The target, a 4,5-dioxygenase from Alphaproteobacteria: MDTVESSVIFGYHAHTNFDLDVRDTAVALREEIGKRFDVTLGRVWDKPVGPHLKPMFQVAFTPEQFDKVVPWLMVNHQGLSIFIHPETGDEVQDHRDNALWINEKIGIDIGGLG

The starting nanobody: QVQLVESGGGSVQAGGSLRLSCAASGYISSINRIGWFRQAPGKEREGVAALRTSDGITYYADSVKGRFTVSLDNAKNTVYLQMNSLKPEDTALYYCAAFVVLKYDDDYDKGFLYWGQGTQVTVSA

This is the structural model for those sequences.
Amino acid sequence: MDTVESSVIFGYHAHTNFDLDVRDTAVALREEIGKRFDVTLGRVWDKPVGPHLKPMFQVAFTPEQFDKVVPWLMVNHQGLSIFIHPETGDEVQDHRDNALWINEKIGIDIGGLG
Amino acid sequence: QVQLVESGGGSVQAGGSLRLSCAASGYISSINRIGWFRQAPGKEREGVAALRTSDGITYYADSVKGRFTVSLDNAKNTVYLQMNSLKPEDTALYYCAAFVVLKYDDDYDKGFLYWGQGTQVTVSA
Repeated sequence: MDTVESSVIFGYHAHTNFDLDVRDTAVALREEIGKRFDVTLGRVWDKPVGPHLKPMFQVAFTPEQFDKVVPWLMVNHQGLSIFIHPETGDEVQDHRDNALWINEKIGIDIGGLG
Repeated sequence: QVQLVESGGGSVQAGGSLRLSCAASGYISSINRIGWFRQAPGKEREGVAALRTSDGITYYADSVKGRFTVSLDNAKNTVYLQMNSLKPEDTALYYCAAFVVLKYDDDYDKGFLYWGQGTQVTVSA
């Protein structure tokens, strides 16, 4: 069985999707994540960008934060859907095949990558 | 912004050694991890070795443990991959990569993972 080592994953992205009518909830969640964890907060996009099908914000974090951030998001997502993927050097695979969804799976547009 | 330039690739006989270099420039103080990936023809890119800059802890793929060593020269802002006991299976394009952590980043297009252009390593039987 051909395998790759997870110990050399450099980081992760979590994208929190929202509809504009609950934007204030998304912004509040983003602020809570930044207060609680050692992460990089991305901009709040009020429209779909890249492969993402809804407004969203990105959070980037190191492997040391994974077991802190991800469990907290599992129980604090506020009804929002969160797309989480690693950075393995294969952008298409990371988004299409190597990802997790918290709450409802919305999907992505692979054509929006790059 | 971070820029990475690899060097030191080449051809070597099996059992030989090579040392790859990756010179980093730009916002290098924000790099959390720096290291090496490789891609052999027809294969997926895979992580080879990584160094966490905060404390110097290193990580290796099982296929290279004991043969490869990653190290950082802070004075030159250069990460090295010392490759010993090379095998034909190590033939690949080797990439330097860096993961940057900032408190806040508005630039979605640049992402947080930066790549060099790659340097070729060829190991003949």

The site centered on the target's strands around F10, H13, T40, L41 and A60. The nanobody laid CDR3 across them, while its R33 and R52 formed salt bridges with target E64. Numbering is sequential along each chain rather than by an antibody scheme.

All structures and binding effects here are predictions, and nothing was measured. Each variant was compared with the template, the best design up to that point.

## Variant 1: A98M and Y104L

With A98M and Y104L, both in CDR3, the modelled interface deteriorated sharply. A98 had grazed target F10, and Y104 had rested against target L41. The variant had no reliable pose, so it was unclear whether the added bulk or the lost ring mattered more.

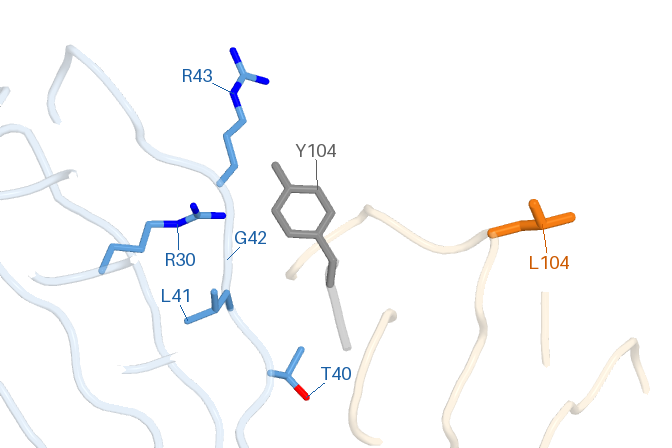
Y104L overlaid on the template's pose near target R30, T40 and L41, with the old side chain gray, the new one orange and the target blue. In every panel, a dashed line is a polar contact in that particular model; the text goes by what most predictions agree on, which may be fewer bonds.

## Variant 2: F99K and Y104F

The CDR3 pair F99K and Y104F ranked far worse. F99 had nestled against target F10, G11, F61 and T62, and no convincing pose remained. A charge in that largely nonpolar patch was a plausible cause, though position 104 also lost its hydroxyl.

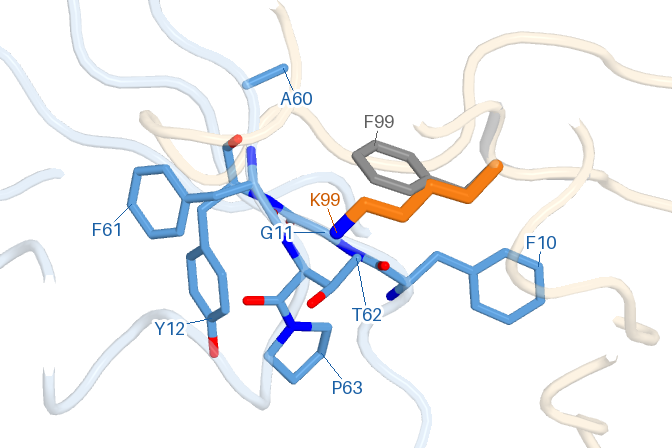
F99K overlaid on the template's pose beside target F10, G11, F61 and T62.

## Variant 3: A50F and L113F

Combining A50F in CDR2 with L113F in CDR3 ranked worse. Both original residues had packed against target F10, with L113 also reaching target E87. The binding mode became uncertain, perhaps because the new rings crowded an occupied spot.

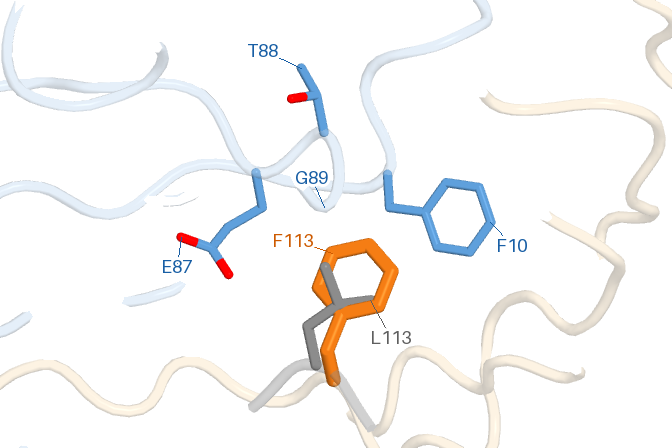
L113F near target F10 and E87.

## Variant 4: I57T and F112S

I57T in CDR2 and F112S in CDR3 improved the modelled interface, and this became the template. Position 57 had no stable target contact either way. F112 had leaned on target H13, T40 and A60, whereas serine only brushed H13, A60 and E87. Less packing did not explain the gain, though a smaller residue may have let the loop settle differently.

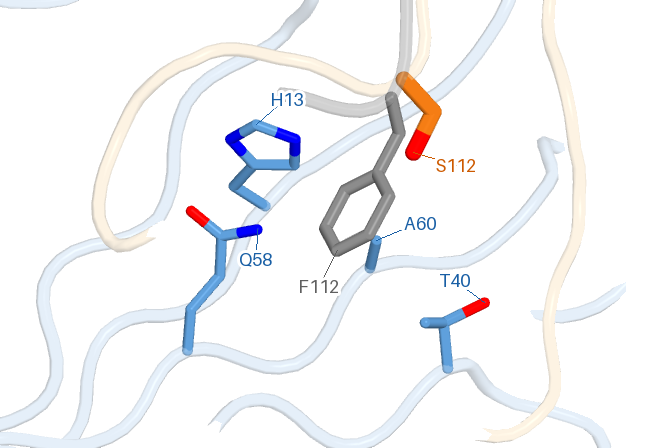
F112S near target H13, T40 and A60.

## Variant 5: Y104F and D109N

The variant carrying Y104F and D109N ranked worse. Phenylalanine still packed against target L41. In the template, CDR3 residue D109 had hydrogen-bonded to target H52 and H95 and, through a backbone bond, Q58. Asparagine kept only glancing contacts, suggesting that the carboxylate suited those histidines better. Binder L113 also slipped off target E87.

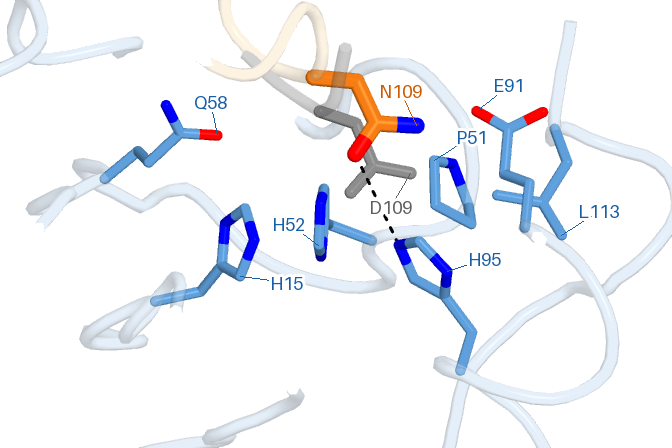
D109N near target H52, Q58 and H95.

## Variant 6: K103Y and Y104D

After K103Y and Y104D, the modelled interface deteriorated severely. K103 had paired backbone to backbone with target L41, while Y104 covered that leucine. Aspartate is a poor partner for a nonpolar side chain, but without a dependable pose neither mutation could be singled out.

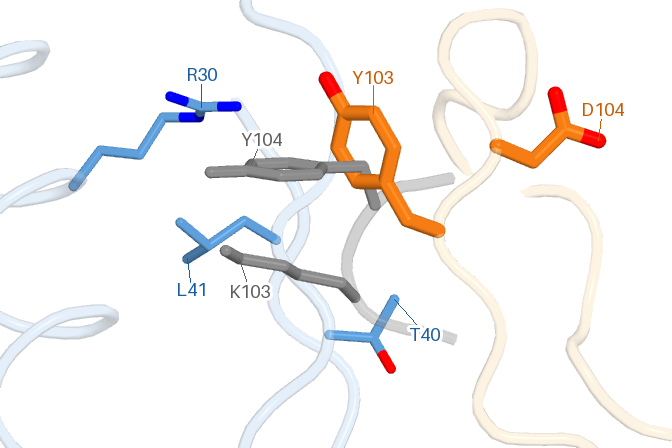
K103Y and Y104D overlaid on the template's pose near target R30, T40 and L41.

## Variant 7: R33L and D109H

R33L in CDR1, together with D109H, ranked far worse. R33 had packed against target F10 and P63 and supplied a salt bridge to E64, which leucine cannot make. D109's hydrogen bonds were also at stake, and the prediction found no clear pose.

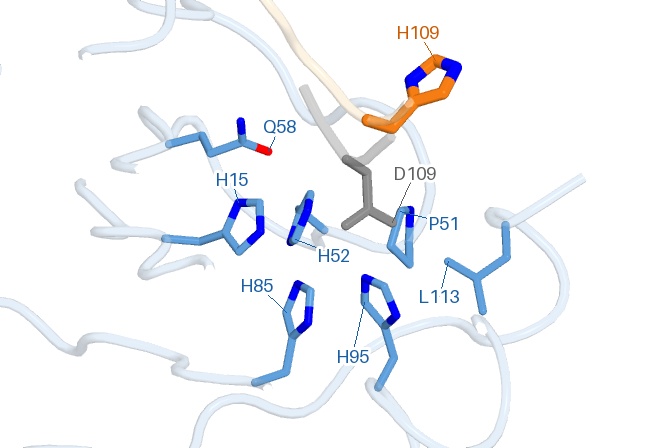
D109H near target H52, Q58 and H95.

## Variant 8: Y108W and D109H

Pairing Y108W with D109H left the ranking essentially unchanged. Tryptophan kept this CDR3 position's packing against target W45, V49, G50 and M56 and added P51, but lost a backbone hydrogen bond to H52. H109 gave up the aspartate's bonds. That this was tolerated cast suspicion on R33L in variant 7, although tryptophan may have compensated here.

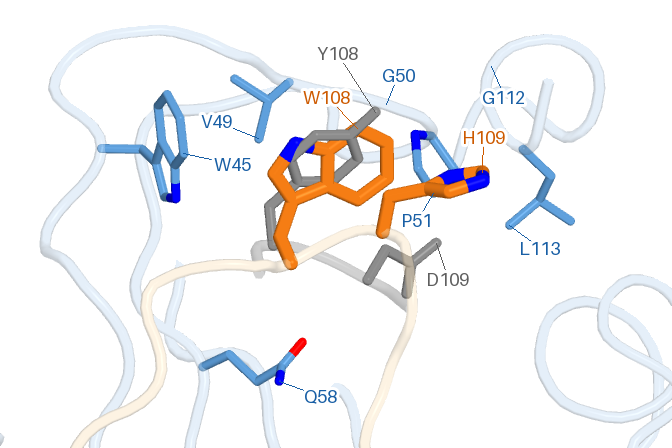
Y108W and D109H near target W45, V49, P51 and Q58.

## Variant 9: Y104I and D106N

The modelled interface deteriorated with Y104I and D106N in CDR3. Isoleucine still met target L41, but asparagine lost D106's faint contacts with target R43 and W45. Binder Y108 also came away from target V49, G50 and M56, suggesting that the disturbance spread along the loop.

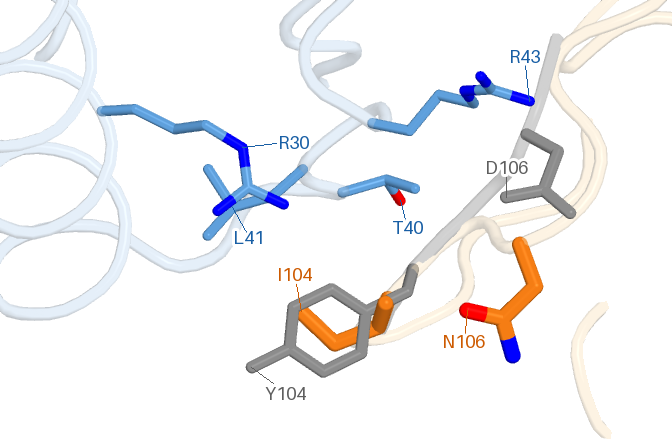
Y104I and D106N near target L41 and R43.

## Variant 10: L102K and D106E

L102K and D106E ranked about level with the template, which was kept. Position 102 in CDR3 hydrogen-bonded to target T40 through its backbone, which lysine did equally. Glutamate preserved the charge at 106 and a light touch on target R43. Binder Y108 lost target M56 at no evident cost.

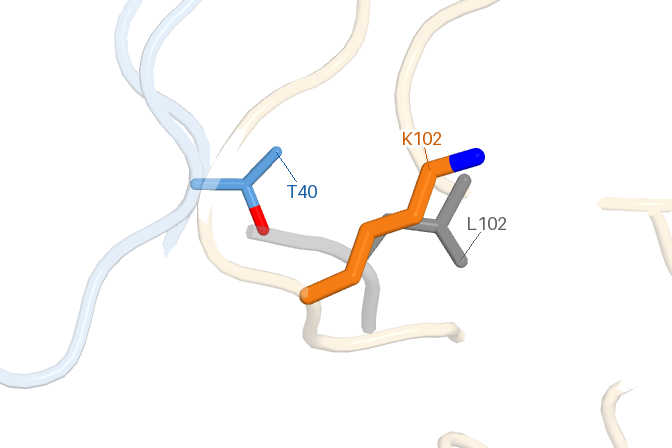
L102K beside target T40.

## Variant 11: K110Q and G111Y

The neighboring CDR3 mutations K110Q and G111Y ranked worse. Both original residues had skimmed target H13, and G111 also E87. Glutamine found no lasting partner, tyrosine merely grazed target Q58, and binder Y108 left target G50. The loop may have needed glycine's small size or flexibility.

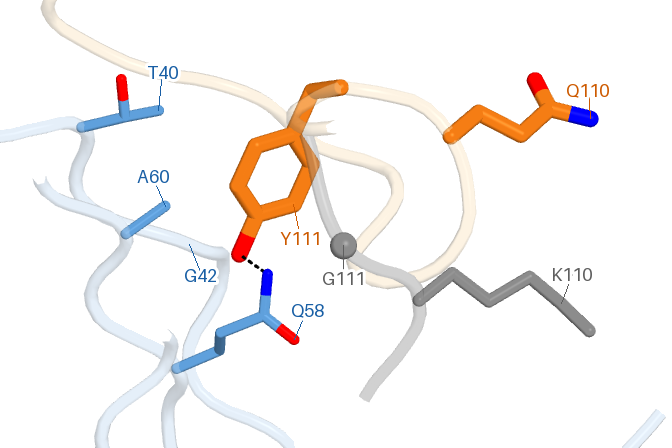
G111Y and K110Q near target T40, Q58 and A60, with the old binder overlaid on the new pose.

## Variant 12: R52K and L113I

With R52K in CDR2 and L113I, the modelled interface deteriorated. Lysine retained the salt bridge to target E64 but not arginine's packing against it. Isoleucine still contacted target F10 and E87, and binder D109 gained target H15. These small shifts offered no clear explanation.

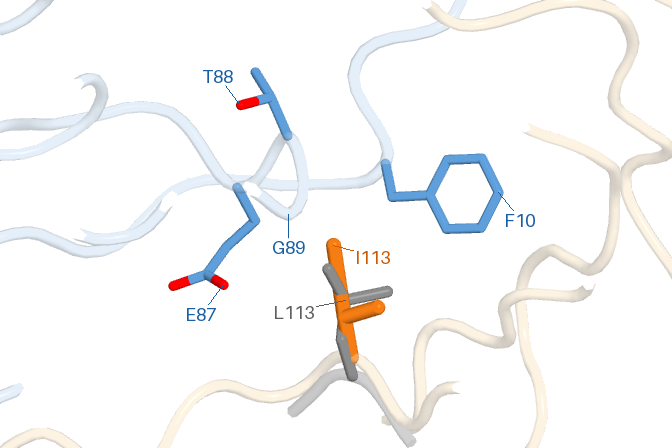
L113I near target F10 and E87.

## Variant 13: D105S and Y108S

D105S and Y108S ranked better and were carried into the template. S105 kept the aspartate's backbone pairing with target L41 and R43. S108 held on to target W45 and V49, gave up G50 and M56, and traded a backbone hydrogen bond with H52 for one with Q58. Framework residue F37 gained target G89. Smaller side chains may have seated the loop more comfortably.

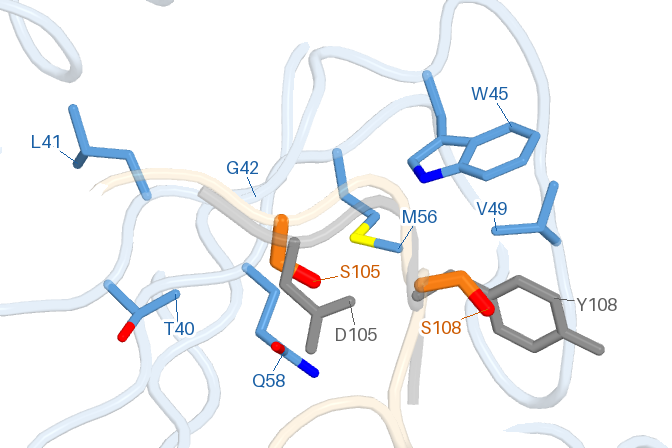
Y108S and D105S near target L41, W45, V49 and Q58.

## Variant 14: A97K

The single mutation A97K, at the base of CDR3, improved the modelled interface and joined the template. Alanine had hardly reached target F10, whereas lysine formed a salt bridge with target E87, the likely source of the gain. Binder G111 also gained backbone hydrogen bonds to target H13 and Q58, and binder F99 reached target A60. In exchange, the binder's R52 and L113 stopped packing against target E64 and F10, respectively.

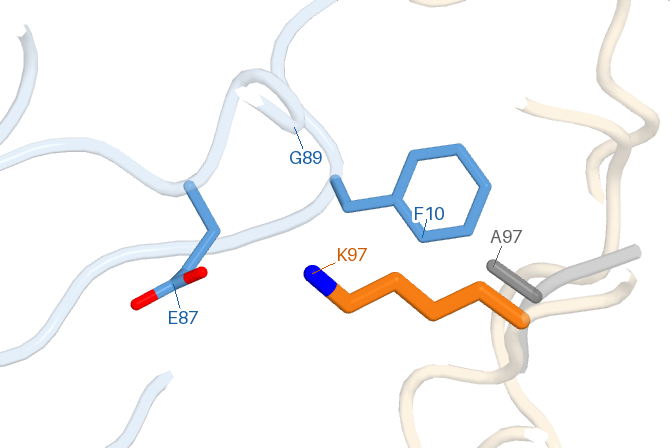
A97K near target F10, E87 and G89.

## Variant 15: G111S

On its own, G111S ranked worse. Serine hydrogen-bonded to target E87, but glycine's backbone bonds to target H13 and Q58 disappeared, as did packing against target V49, A60 and G89. Even a small side chain seemed to upset the loop's fit, consistent with variant 11.

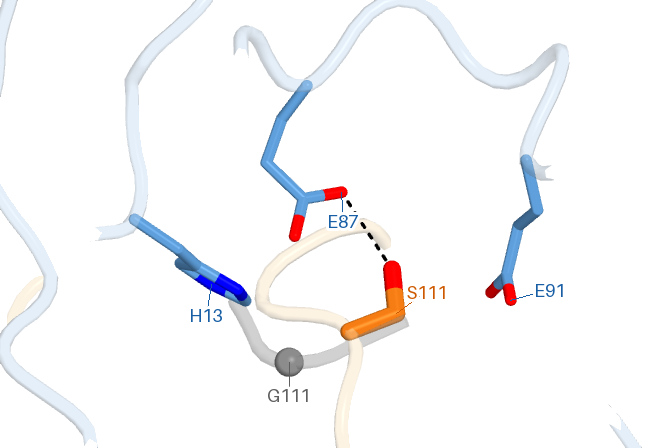
G111S near target H13, E87 and E91, with the old binder overlaid on the new pose.

## Variant 16: N32K and K103M

N32K in CDR1 and K103M made little difference to the ranking, so the template stayed. Position 32 loosened its contact with target T62, and position 103 lost its backbone pairing with target L41. The pose shifted: binder F37 left target F10, T88 and G89, while new contacts with target T3, E5 and T62 perhaps offset the losses.

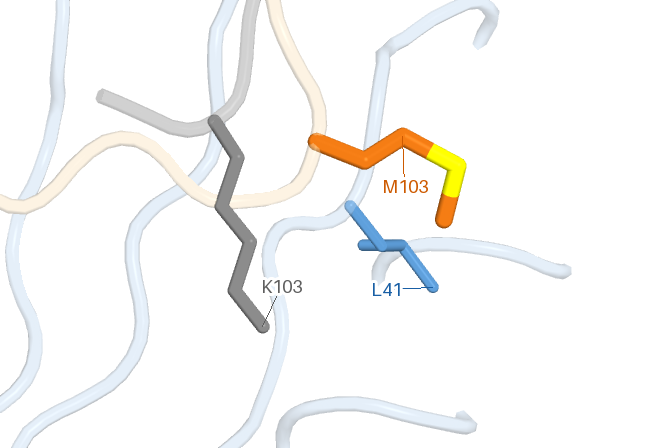
K103M beside target L41, with the old binder overlaid on the new pose.

## Variant 17: S108Y

Restoring tyrosine with S108Y ranked about the same, and serine was retained. The ring kept target W45 and V49 and added G50 and P51, with a backbone hydrogen bond to H15. Extra contact brought no benefit, hinting that variant 13 owed more to D105S, although that mutation was never tested alone.

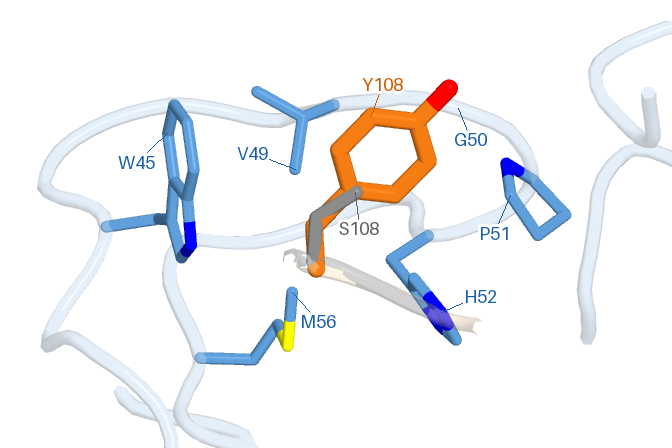
S108Y near target W45, V49, G50 and P51.

## What the target wants

The best design was variant 14, carrying I57T, A97K, D105S, Y108S and F112S. It ranked far better than the start and had a confidently predicted interface.

Its sequence: QVQLVESGGGSVQAGGSLRLSCAASGYISSINRIGWFRQAPGKEREGVAALRTSDGTTYYADSVKGRFTVSLDNAKNTVYLQMNSLKPEDTALYYCKAFVVLKYSDDSDKGSLYWGQGTQVTVSA

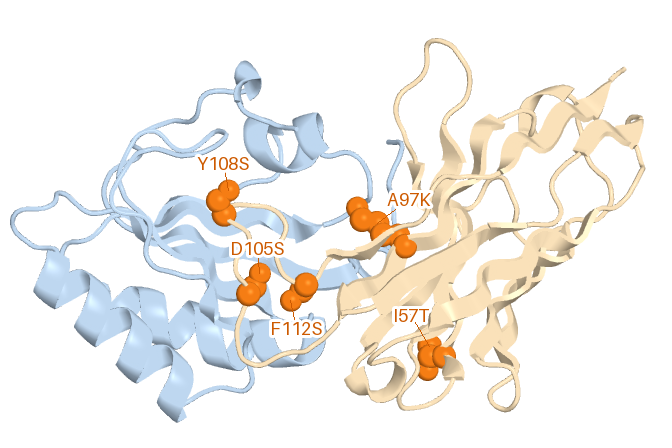
The final complex, with the target pale blue, the binder pale orange and the side chains that differ from the start as orange spheres.

The predictions favored positive binder residues facing the target's acids: K97 at E87, K110 at E91, and R33 and R52 at E64. Of these, only K97 was tested in isolation. Around target F10, they favored keeping the binder's F37, A50 and aromatic F99, and avoiding more bulk or a charge at 99.

Binder residues 102, 103 and 105 held the target's T40 to R43 stretch through backbone bonds, leaving some freedom in their side chains. Tyrosine remained the safest choice at 104, since every variant replacing it ranked worse, though each carried another mutation.

Further along CDR3, the predictions favored glycine at 111, where even serine was costly, and accommodated a small serine at 112. D109 suited target H52 and H95 without being indispensable, and position 108 accepted small or aromatic residues. Adding bulk simply to cover more surface brought no predicted gain.